Design review of a minibinder against an HTH domain antitoxin

This site on an HTH domain antitoxin from the Terrabacteria group posed a mixed chemical problem. Its helices interspersed aliphatic side chains with charged ones, while a loop presented two phenylalanines beside polar backbone groups. A binder had to cover the greasy surfaces while accommodating their polar neighbours. All structures and outcomes described here were computed, so they remain plausible predictions that no experiment has checked.

Target sequence: MEYKTKITIPEDIVLSLRTSDEDIVKDMKQTLAVKYYKERKLSLGQCAELAEMPKEDFIKLLSSNEISIFNFEDDEELLEDIRNA

Starting binder, 92 residues: GPSLLERYEDPGGPLLTFLRGLVAAVRAARGEERARLRRYVIAILENALVAIRNAIAKYERDDDEASRQVVRYLRRLRRQVEGLLAEAKAIH

Folding the sequences together gives this model.
Amino acid sequence: MEYKTKITIPEDIVLSLRTSDEDIVKDMKQTLAVKYYKERKLSLGQCAELAEMPKEDFIKLLSSNEISIFNFEDDEELLEDIRNA
Amino acid sequence: GPSLLERYEDPGGPLLTFLRGLVAAVRAARGEERARLRRYVIAILENALVAIRNAIAKYERDDDEASRQVVRYLRRLRRQVEGLLAEAKAIH
């Protein structure tokens, strides 16, 4: 089951993008996937599914946006020991 | 007593152990599964380098000895992850 909805965008804005409607939707899905991953609202797998790409490609997309799937804050004890040395 | 950094001759501990395990898993896999896993692991290693670069940038802002020690540690970690990346890319 897929959720379907409609989005209305002013025509002059769409024409300025000089891209197809399909590419606009693709860009919107990829942008939302990155946002929801960064906000930790969706898992890596869910975000890759939303973006309609394999996980390895989505990880590359995150990398190009300087977003890491690794969080050194989860290694806080190790980093704290380094800082206190 | 010695800090955690002084006890580790191979800084990076749990992260580096995890990444080494991923490369080992690629070596153990066969056929199309190896090819798929290899692509996935390469993407993960490249993203780990993003994390390390971000951390280096954070600590380079400070000009105290503790921060310089962290940056030296992170640069060693980066070289090790770059080595793992090259290793994963060589698996066919």

Initially, binder helix 2 lay across the target's Glu56 to Ser63 stretch and the following loop. Helix 1 met target Phe70 and Phe72, and helix 3 touched target Ile82. Each mutant was compared with the parent sequence, meaning the best design up to that point. Residues below belong to the binder unless assigned to the target.

Mutant 1. P14R with A51S came out ahead in the prediction and became the parent sequence. On helix 2, Ala51 had rested against target Phe72. In a shifted pose, Ser51 hydrogen-bonded to the backbone of target Ile69 and Phe70, and Asn54 gained a bond to target Ser68. Position 14, on helix 1, held no lasting contact before or after. A small hydroxyl satisfying the loop backbone was the likelier explanation, although neither swap was tested alone.

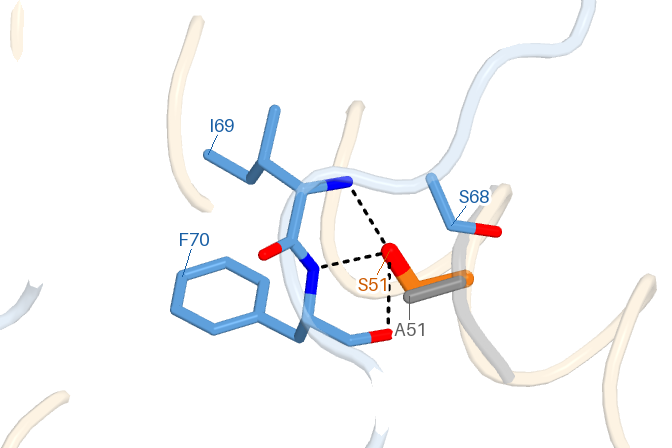
A51S near target Ser68, Ile69 and Phe70, with the old binder laid onto the new pose, the old side chain gray, the new one orange and target residues blue. In every panel, a dashed line is a polar contact in that particular model; only those that persist from model to model count as bonds in the text.

Mutant 2. Y40L with V50R was predicted to be severely damaging. Tyr40, on helix 2, had spanned target Glu56, Ile59 and Ala85 and bonded to the backbone of target Ile82. Leucine reached only target Lys55 and Glu56. Further along, Arg50 replaced valine's packing against target Glu66 with a salt bridge, and the pose moved. The new charge pair may have been poor compensation for a ring that linked two parts of the target.

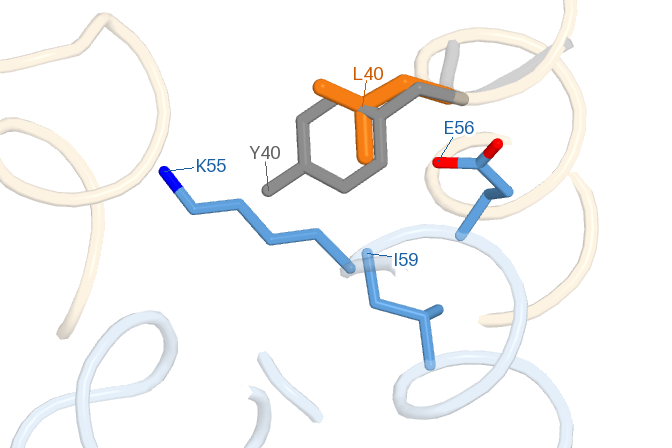
Y40L beside target Lys55, Glu56 and Ile59, with the old binder overlaid on the new pose.

Mutant 3. F18L with Y40W was predicted to be tolerated, with essentially no change, and the parent sequence stayed. On helix 1, Leu18 covered target Leu79, Ile82 and Arg83, as Phe18 had in the parent. Trp40 added packing against target Lys55 and Ile82 but lacked tyrosine's backbone hydrogen bond. Both swaps preserved hydrophobic coverage, which probably explained the even result.

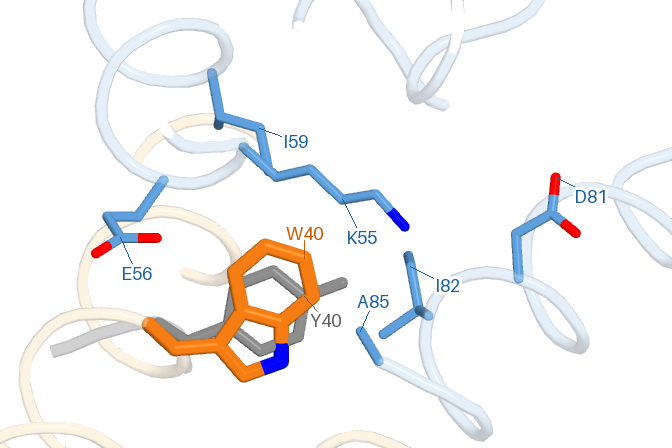
Y40W among target Lys55, Glu56, Ile59, Asp81, Ile82 and Ala85.

Mutant 4. With R14P and S51E, predicted affinity was much lower. Pro14 only grazed target Asp81. Glu51 exchanged serine's bonds to the backbone of target Ile69 and Phe70 for one to that of target Phe72, the pose shifted, and Asn54 lost its bonds to the loop. A long, charged side chain, costly to strip of water, seemed ill suited to this close approach.

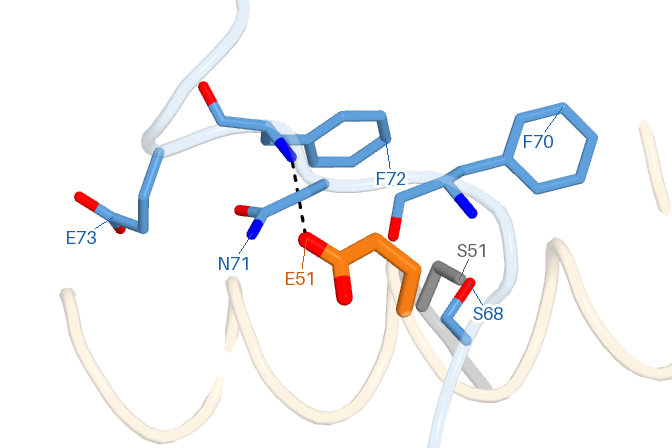
S51E near target Ser68, Phe70 and Phe72, with the old binder superposed on the new pose.

Mutant 5. L15A with R53L fell far behind in the prediction. Leu15, on helix 1, had touched both target Phe70 and Phe72, whereas alanine reached only the latter. As the pose moved, Ala55 and Leu74 lost hold of target Phe72. Thinner packing around the rings was a plausible cause, though Leu53 also gave up arginine's marginal contact with target Glu66.

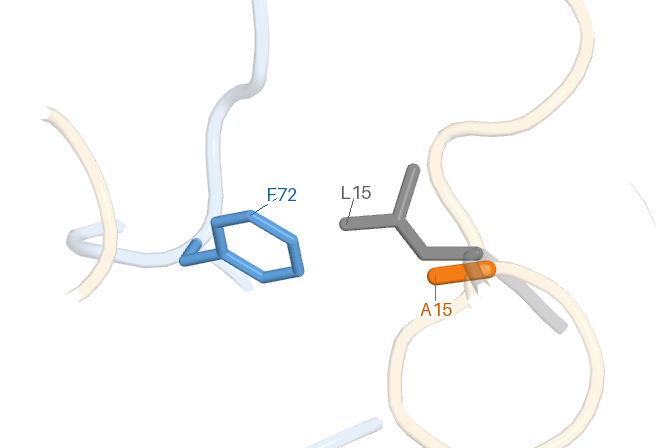
L15A beside target Phe72, with the old binder laid onto the new pose.

Mutant 6. A43Y with V50S was predicted to be highly damaging. In the parent sequence, Ala43 on helix 2 had nestled against target Glu56, Ile59 and Lys60, and Val50 against target Ser63 and Glu66. The mutant could not be placed reliably, so no new contacts explained the result. Crowding by tyrosine in a space that suited a methyl group was one possibility.

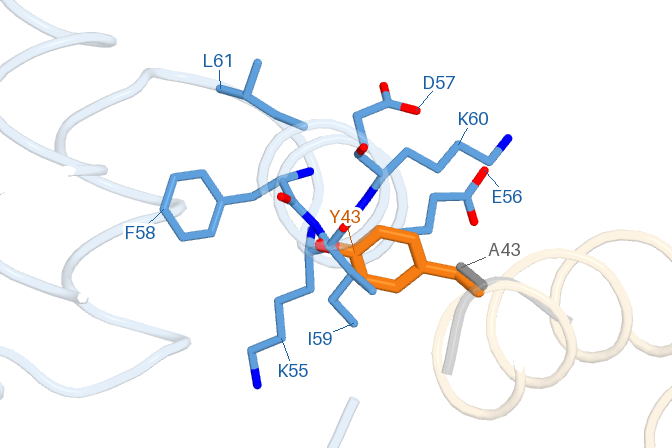
A43Y laid onto the parent's pose, near target residues Lys55 through Leu61.

Mutant 7. F18D with N47S lowered predicted affinity. Asp18 abandoned the target's Leu79, Ile82 and Arg83 patch. Asn47, on helix 2, had bonded to target Ser63 and the backbone of target Ile67 and Ile69. The shorter serine kept the last bond and engaged target Ser68, but the pose shifted and Ser51 lost its original backbone partners. Either lost hydrophobic cover or the rearranged hydrogen bonds could have been responsible.

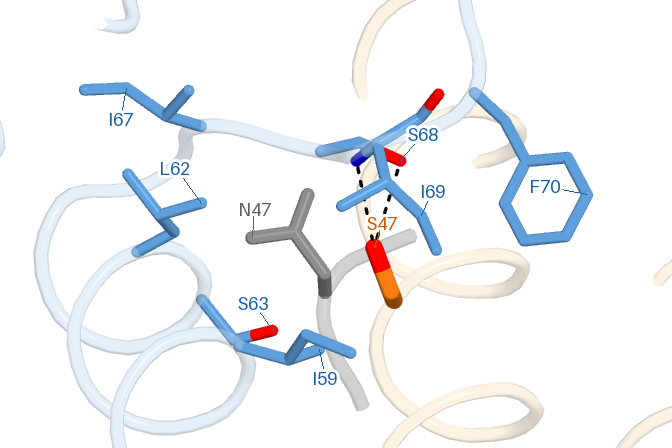
N47S with nearby target residues including Ser63, Ile67, Ser68, Ile69 and Phe70.

Mutant 8. R14K, Y40W, S51A and R79E together came out behind in the prediction. Ala51 still touched target Phe70 but had no hydroxyl for the loop backbone, and in the altered pose Trp40 met only target Glu56. Positions 14 and 79 made no persistent contact before or after. Since tryptophan had been tolerated in mutant 3, removal of the serine was the leading suspect.

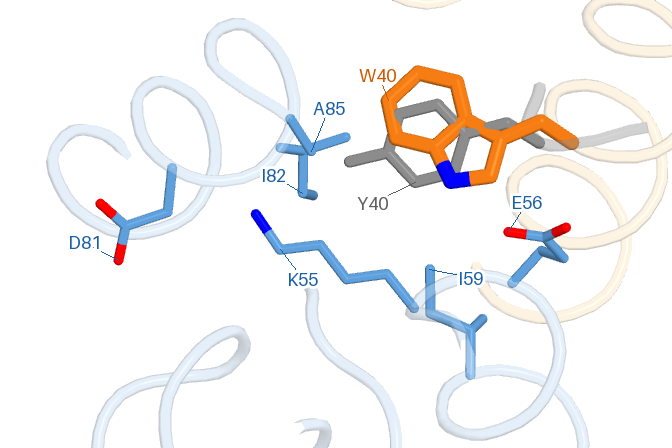
Y40W shown with target Lys55, Glu56, Ile59, Asp81, Ile82 and Ala85.

Mutant 9. P11A, F18L, G21D and Y40W were predicted to be advantageous, and all four entered the parent sequence. On helix 1, Ala11 settled against target Phe72, which proline had only brushed, Leu18 kept phenylalanine's contacts, and Asp21 formed a salt bridge with target Arg83 where glycine had offered nothing. Trp40 spread over target Lys55, Glu56, Ile59, Ile82 and Ala85, this time retaining the backbone bond to target Ile82, and Ile44 reached target Ile59. As F18L and Y40W together had been neutral, the gain probably involved P11A, G21D or both.

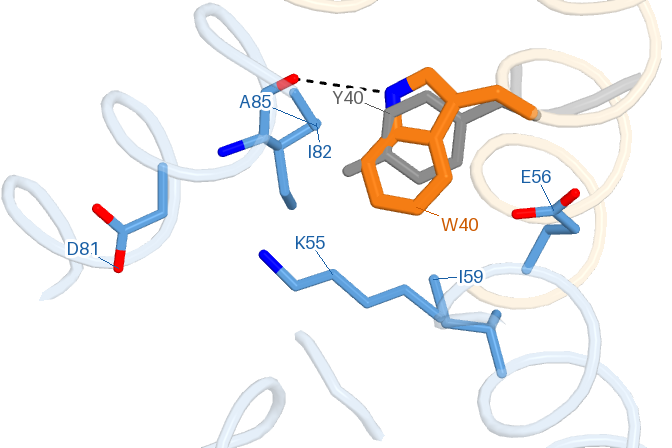
Y40W and the surrounding target residues Lys55, Glu56, Ile59, Asp81, Ile82 and Ala85.

Mutant 10. For R14K, L18E, W40P and N47S, predicted affinity was far lower. The binder adopted a different pose, with Glu18 leaving the hydrophobic patch to pair with target Lys38, close to the like charge of target Glu66. Lys14 lacked the salt bridges to target Asp75 and Glu76 that Arg14 made in the current parent. Pro40, a poor helix former, lost target Ile82 and Ala85, and Ser47 lost asparagine's hydrogen bonds. Too many anchors changed to blame any one.

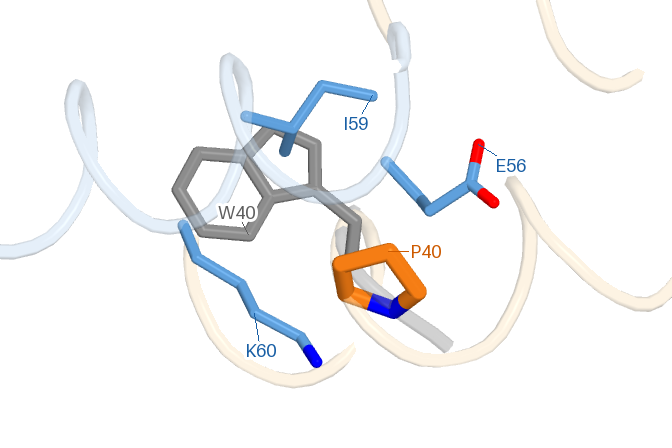
W40P near target Glu56, Ile59 and Lys60, with the old binder overlaid on the new pose.

Mutant 11. S51E with L77A came out far behind in the prediction. Glu51 lay against the target loop without serine's backbone bonds, and Asn54 lost its bond to target Ser68. On helix 3, trimming Leu77 to alanine removed a contact with target Phe72. The result echoed mutant 4 and strengthened the case against glutamate at 51, although the lost leucine may also have mattered.

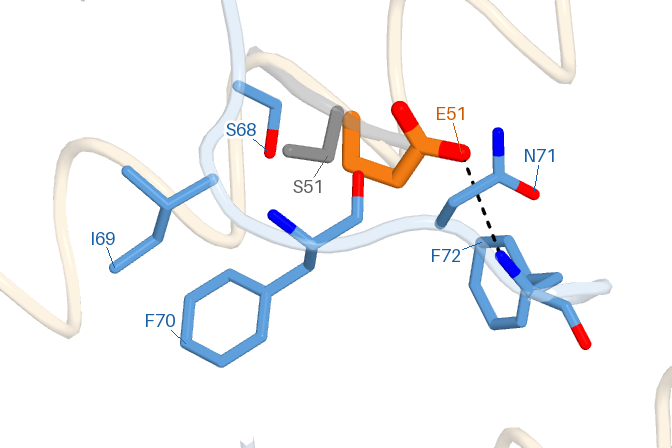
S51E against the target loop from Ser68 through Phe72.

Mutant 12. L15I with L18Q was predicted to be damaging. Ile15 retained leucine's contacts with target Phe70 and Phe72, but Gln18 held only target Leu79, letting go of target Ile82 and Arg83. The Asp21 salt bridge disappeared, while another formed between Lys58 and target Glu73. A polar amide on a largely aliphatic surface looked the more likely liability.

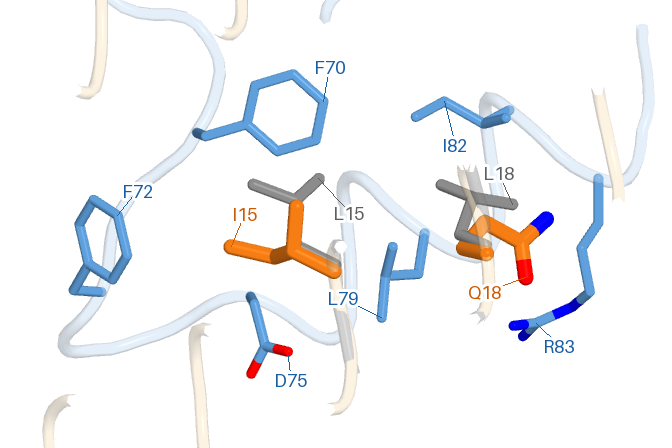
L15I and L18Q with target Phe70, Phe72, Asp75, Leu79, Ile82 and Arg83.

Mutant 13. R14K with L18D gave lower predicted affinity. Lys14 did not maintain arginine's pairing with target Asp75 and Glu76. Asp18 traded leucine's packing for a salt bridge to target Arg83, and Asp21 lost its own bridge to that residue. The binder thus appeared to have surrendered hydrophobic contact merely to relocate a charge pair, and a new bridge from Lys58 to target Glu73 did not make up the difference.

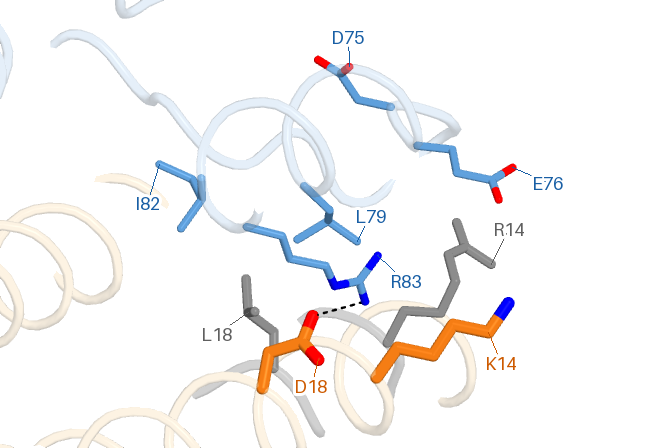
L18D and R14K with target Asp75, Glu76, Leu79, Ile82 and Arg83.

Mutant 14. L18F with W40I trailed the parent sequence in the prediction. Phe18 kept target Leu79 and Ile82 and touched target Phe70 in place of Arg83, and the Asp21 salt bridge was lost. Of tryptophan's broad footprint, Ile40 retained only target Glu56. Phenylalanine had served at 18 in earlier parents, so the shorter reach at 40 was the more probable cause.

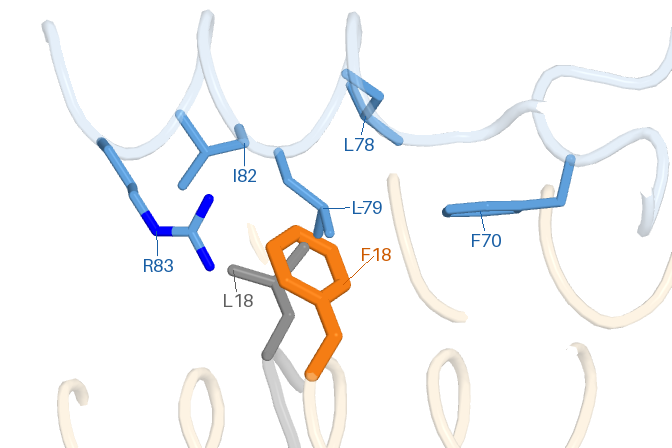
L18F among target Phe70, Leu78, Leu79, Ile82 and Arg83.

Mutant 15. A11I, D21F, R39Q and W40T were predicted to be strongly damaging. Ile11 added a contact with target Leu78, and position 39 remained at the fringe of target Glu56. Phe21, however, forfeited the bridge to target Arg83 and found no stable partner, while Thr40 offered only a hydrogen bond to target Glu56. Ile44 also parted from target Ile59 and Ile82, suggesting a general loosening against the target's helices.

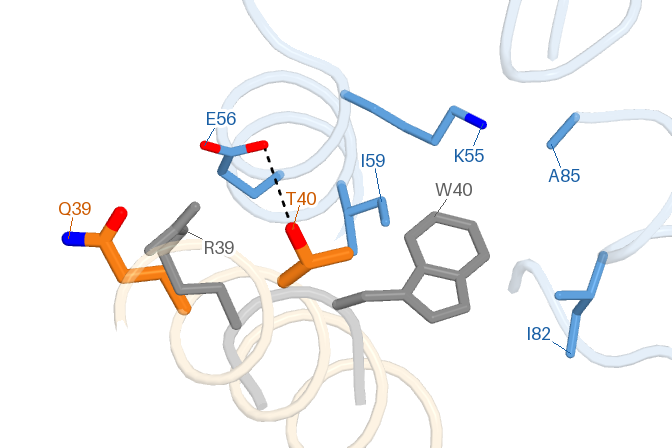
W40T and R39Q with target Lys55, Glu56, Ile59, Ile82 and Ala85.

Mutant 16. After W40L and A48L, predicted affinity was lower. As in mutant 2, Leu40 reached only target Lys55 and Glu56. On helix 2, Leu48 extended alanine's contact with target Phe70 to target Phe72, and Arg39 paired with target Glu56, but the Asp21 bridge broke. These additions apparently could not replace a broad ring at 40.

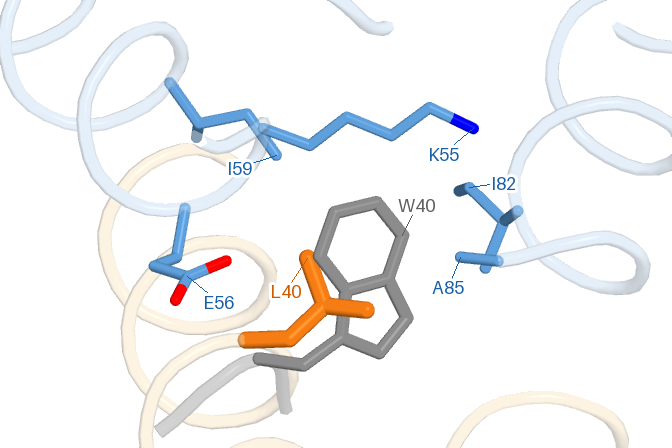
W40L shown with target Lys55, Glu56, Ile59, Ile82 and Ala85.

Mutant 17. L15M, R36L, A43D and I52F landed far behind in the prediction. Leu15 had covered the target's loop phenylalanines, whereas Arg36 and Ile52 on helix 2 had only skimmed target Ala85 and Phe72, respectively. No trustworthy binding arrangement emerged, leaving the cause open. Aspartate at the snug position 43 might have been repelled by target Glu56.

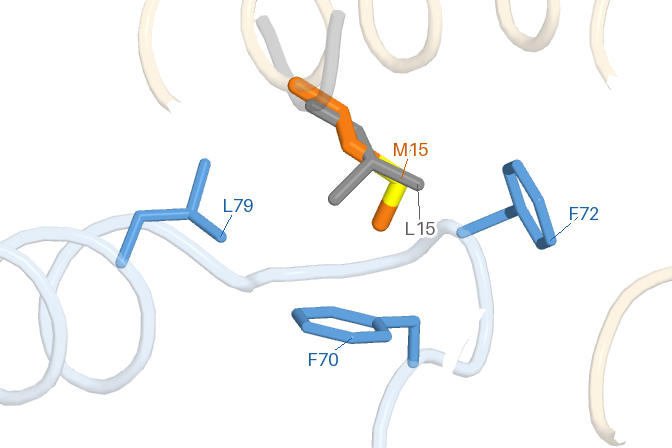
L15M laid onto the parent's pose, with target Phe70, Phe72 and Leu79.

The best design overall was mutant 9, which carried P11A, P14R, F18L, G21D, Y40W and A51S. It came out far ahead of the starting binder in the prediction, and its interface was modelled with confidence.

Final sequence: GPSLLERYEDAGGRLLTLLRDLVAAVRAARGEERARLRRWVIAILENALVSIRNAIAKYERDDDEASRQVVRYLRRLRRQVEGLLAEAKAIH

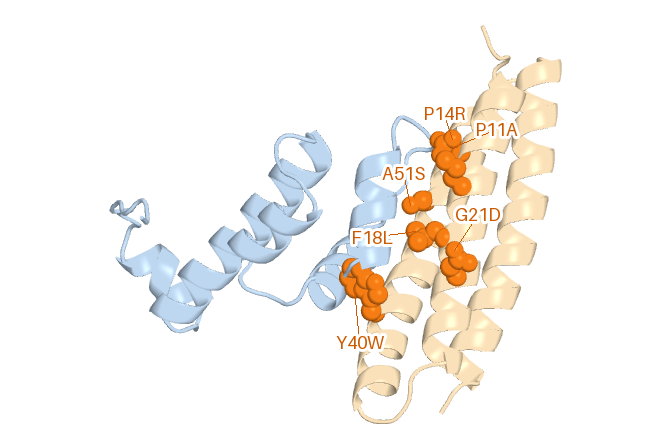
The final complex, with the target pale blue, the binder pale orange and side chains that differ from the start as orange spheres.

At the target loop, the predictions favored compact, neutral hydrogen-bonding side chains, with Asn47, Ser51 and Asn54 engaging the backbone. Around target Phe70 and Phe72 they favored a hydrophobic lining that included Ala11, Leu15, Leu74 and Leu77. Against the target helices they favored a large aromatic at 40, tyrosine or tryptophan, reaching from target Ile59 to Ile82, and leucine or phenylalanine at 18. Complementary charges flanked that packing, with Arg14 facing target Asp75 and Glu76 and Asp21 facing target Arg83.

Because every mutant combined swaps, these preferences remained inferences. Within that limit, the predictions argued against smaller nonaromatic residues at 40, polar or acidic residues at 18, glutamate or alanine at 51, bulk or negative charge at 43, and shortening Leu15 or Asn47. Extra salt bridges did not rescue mutants that had given up central packing.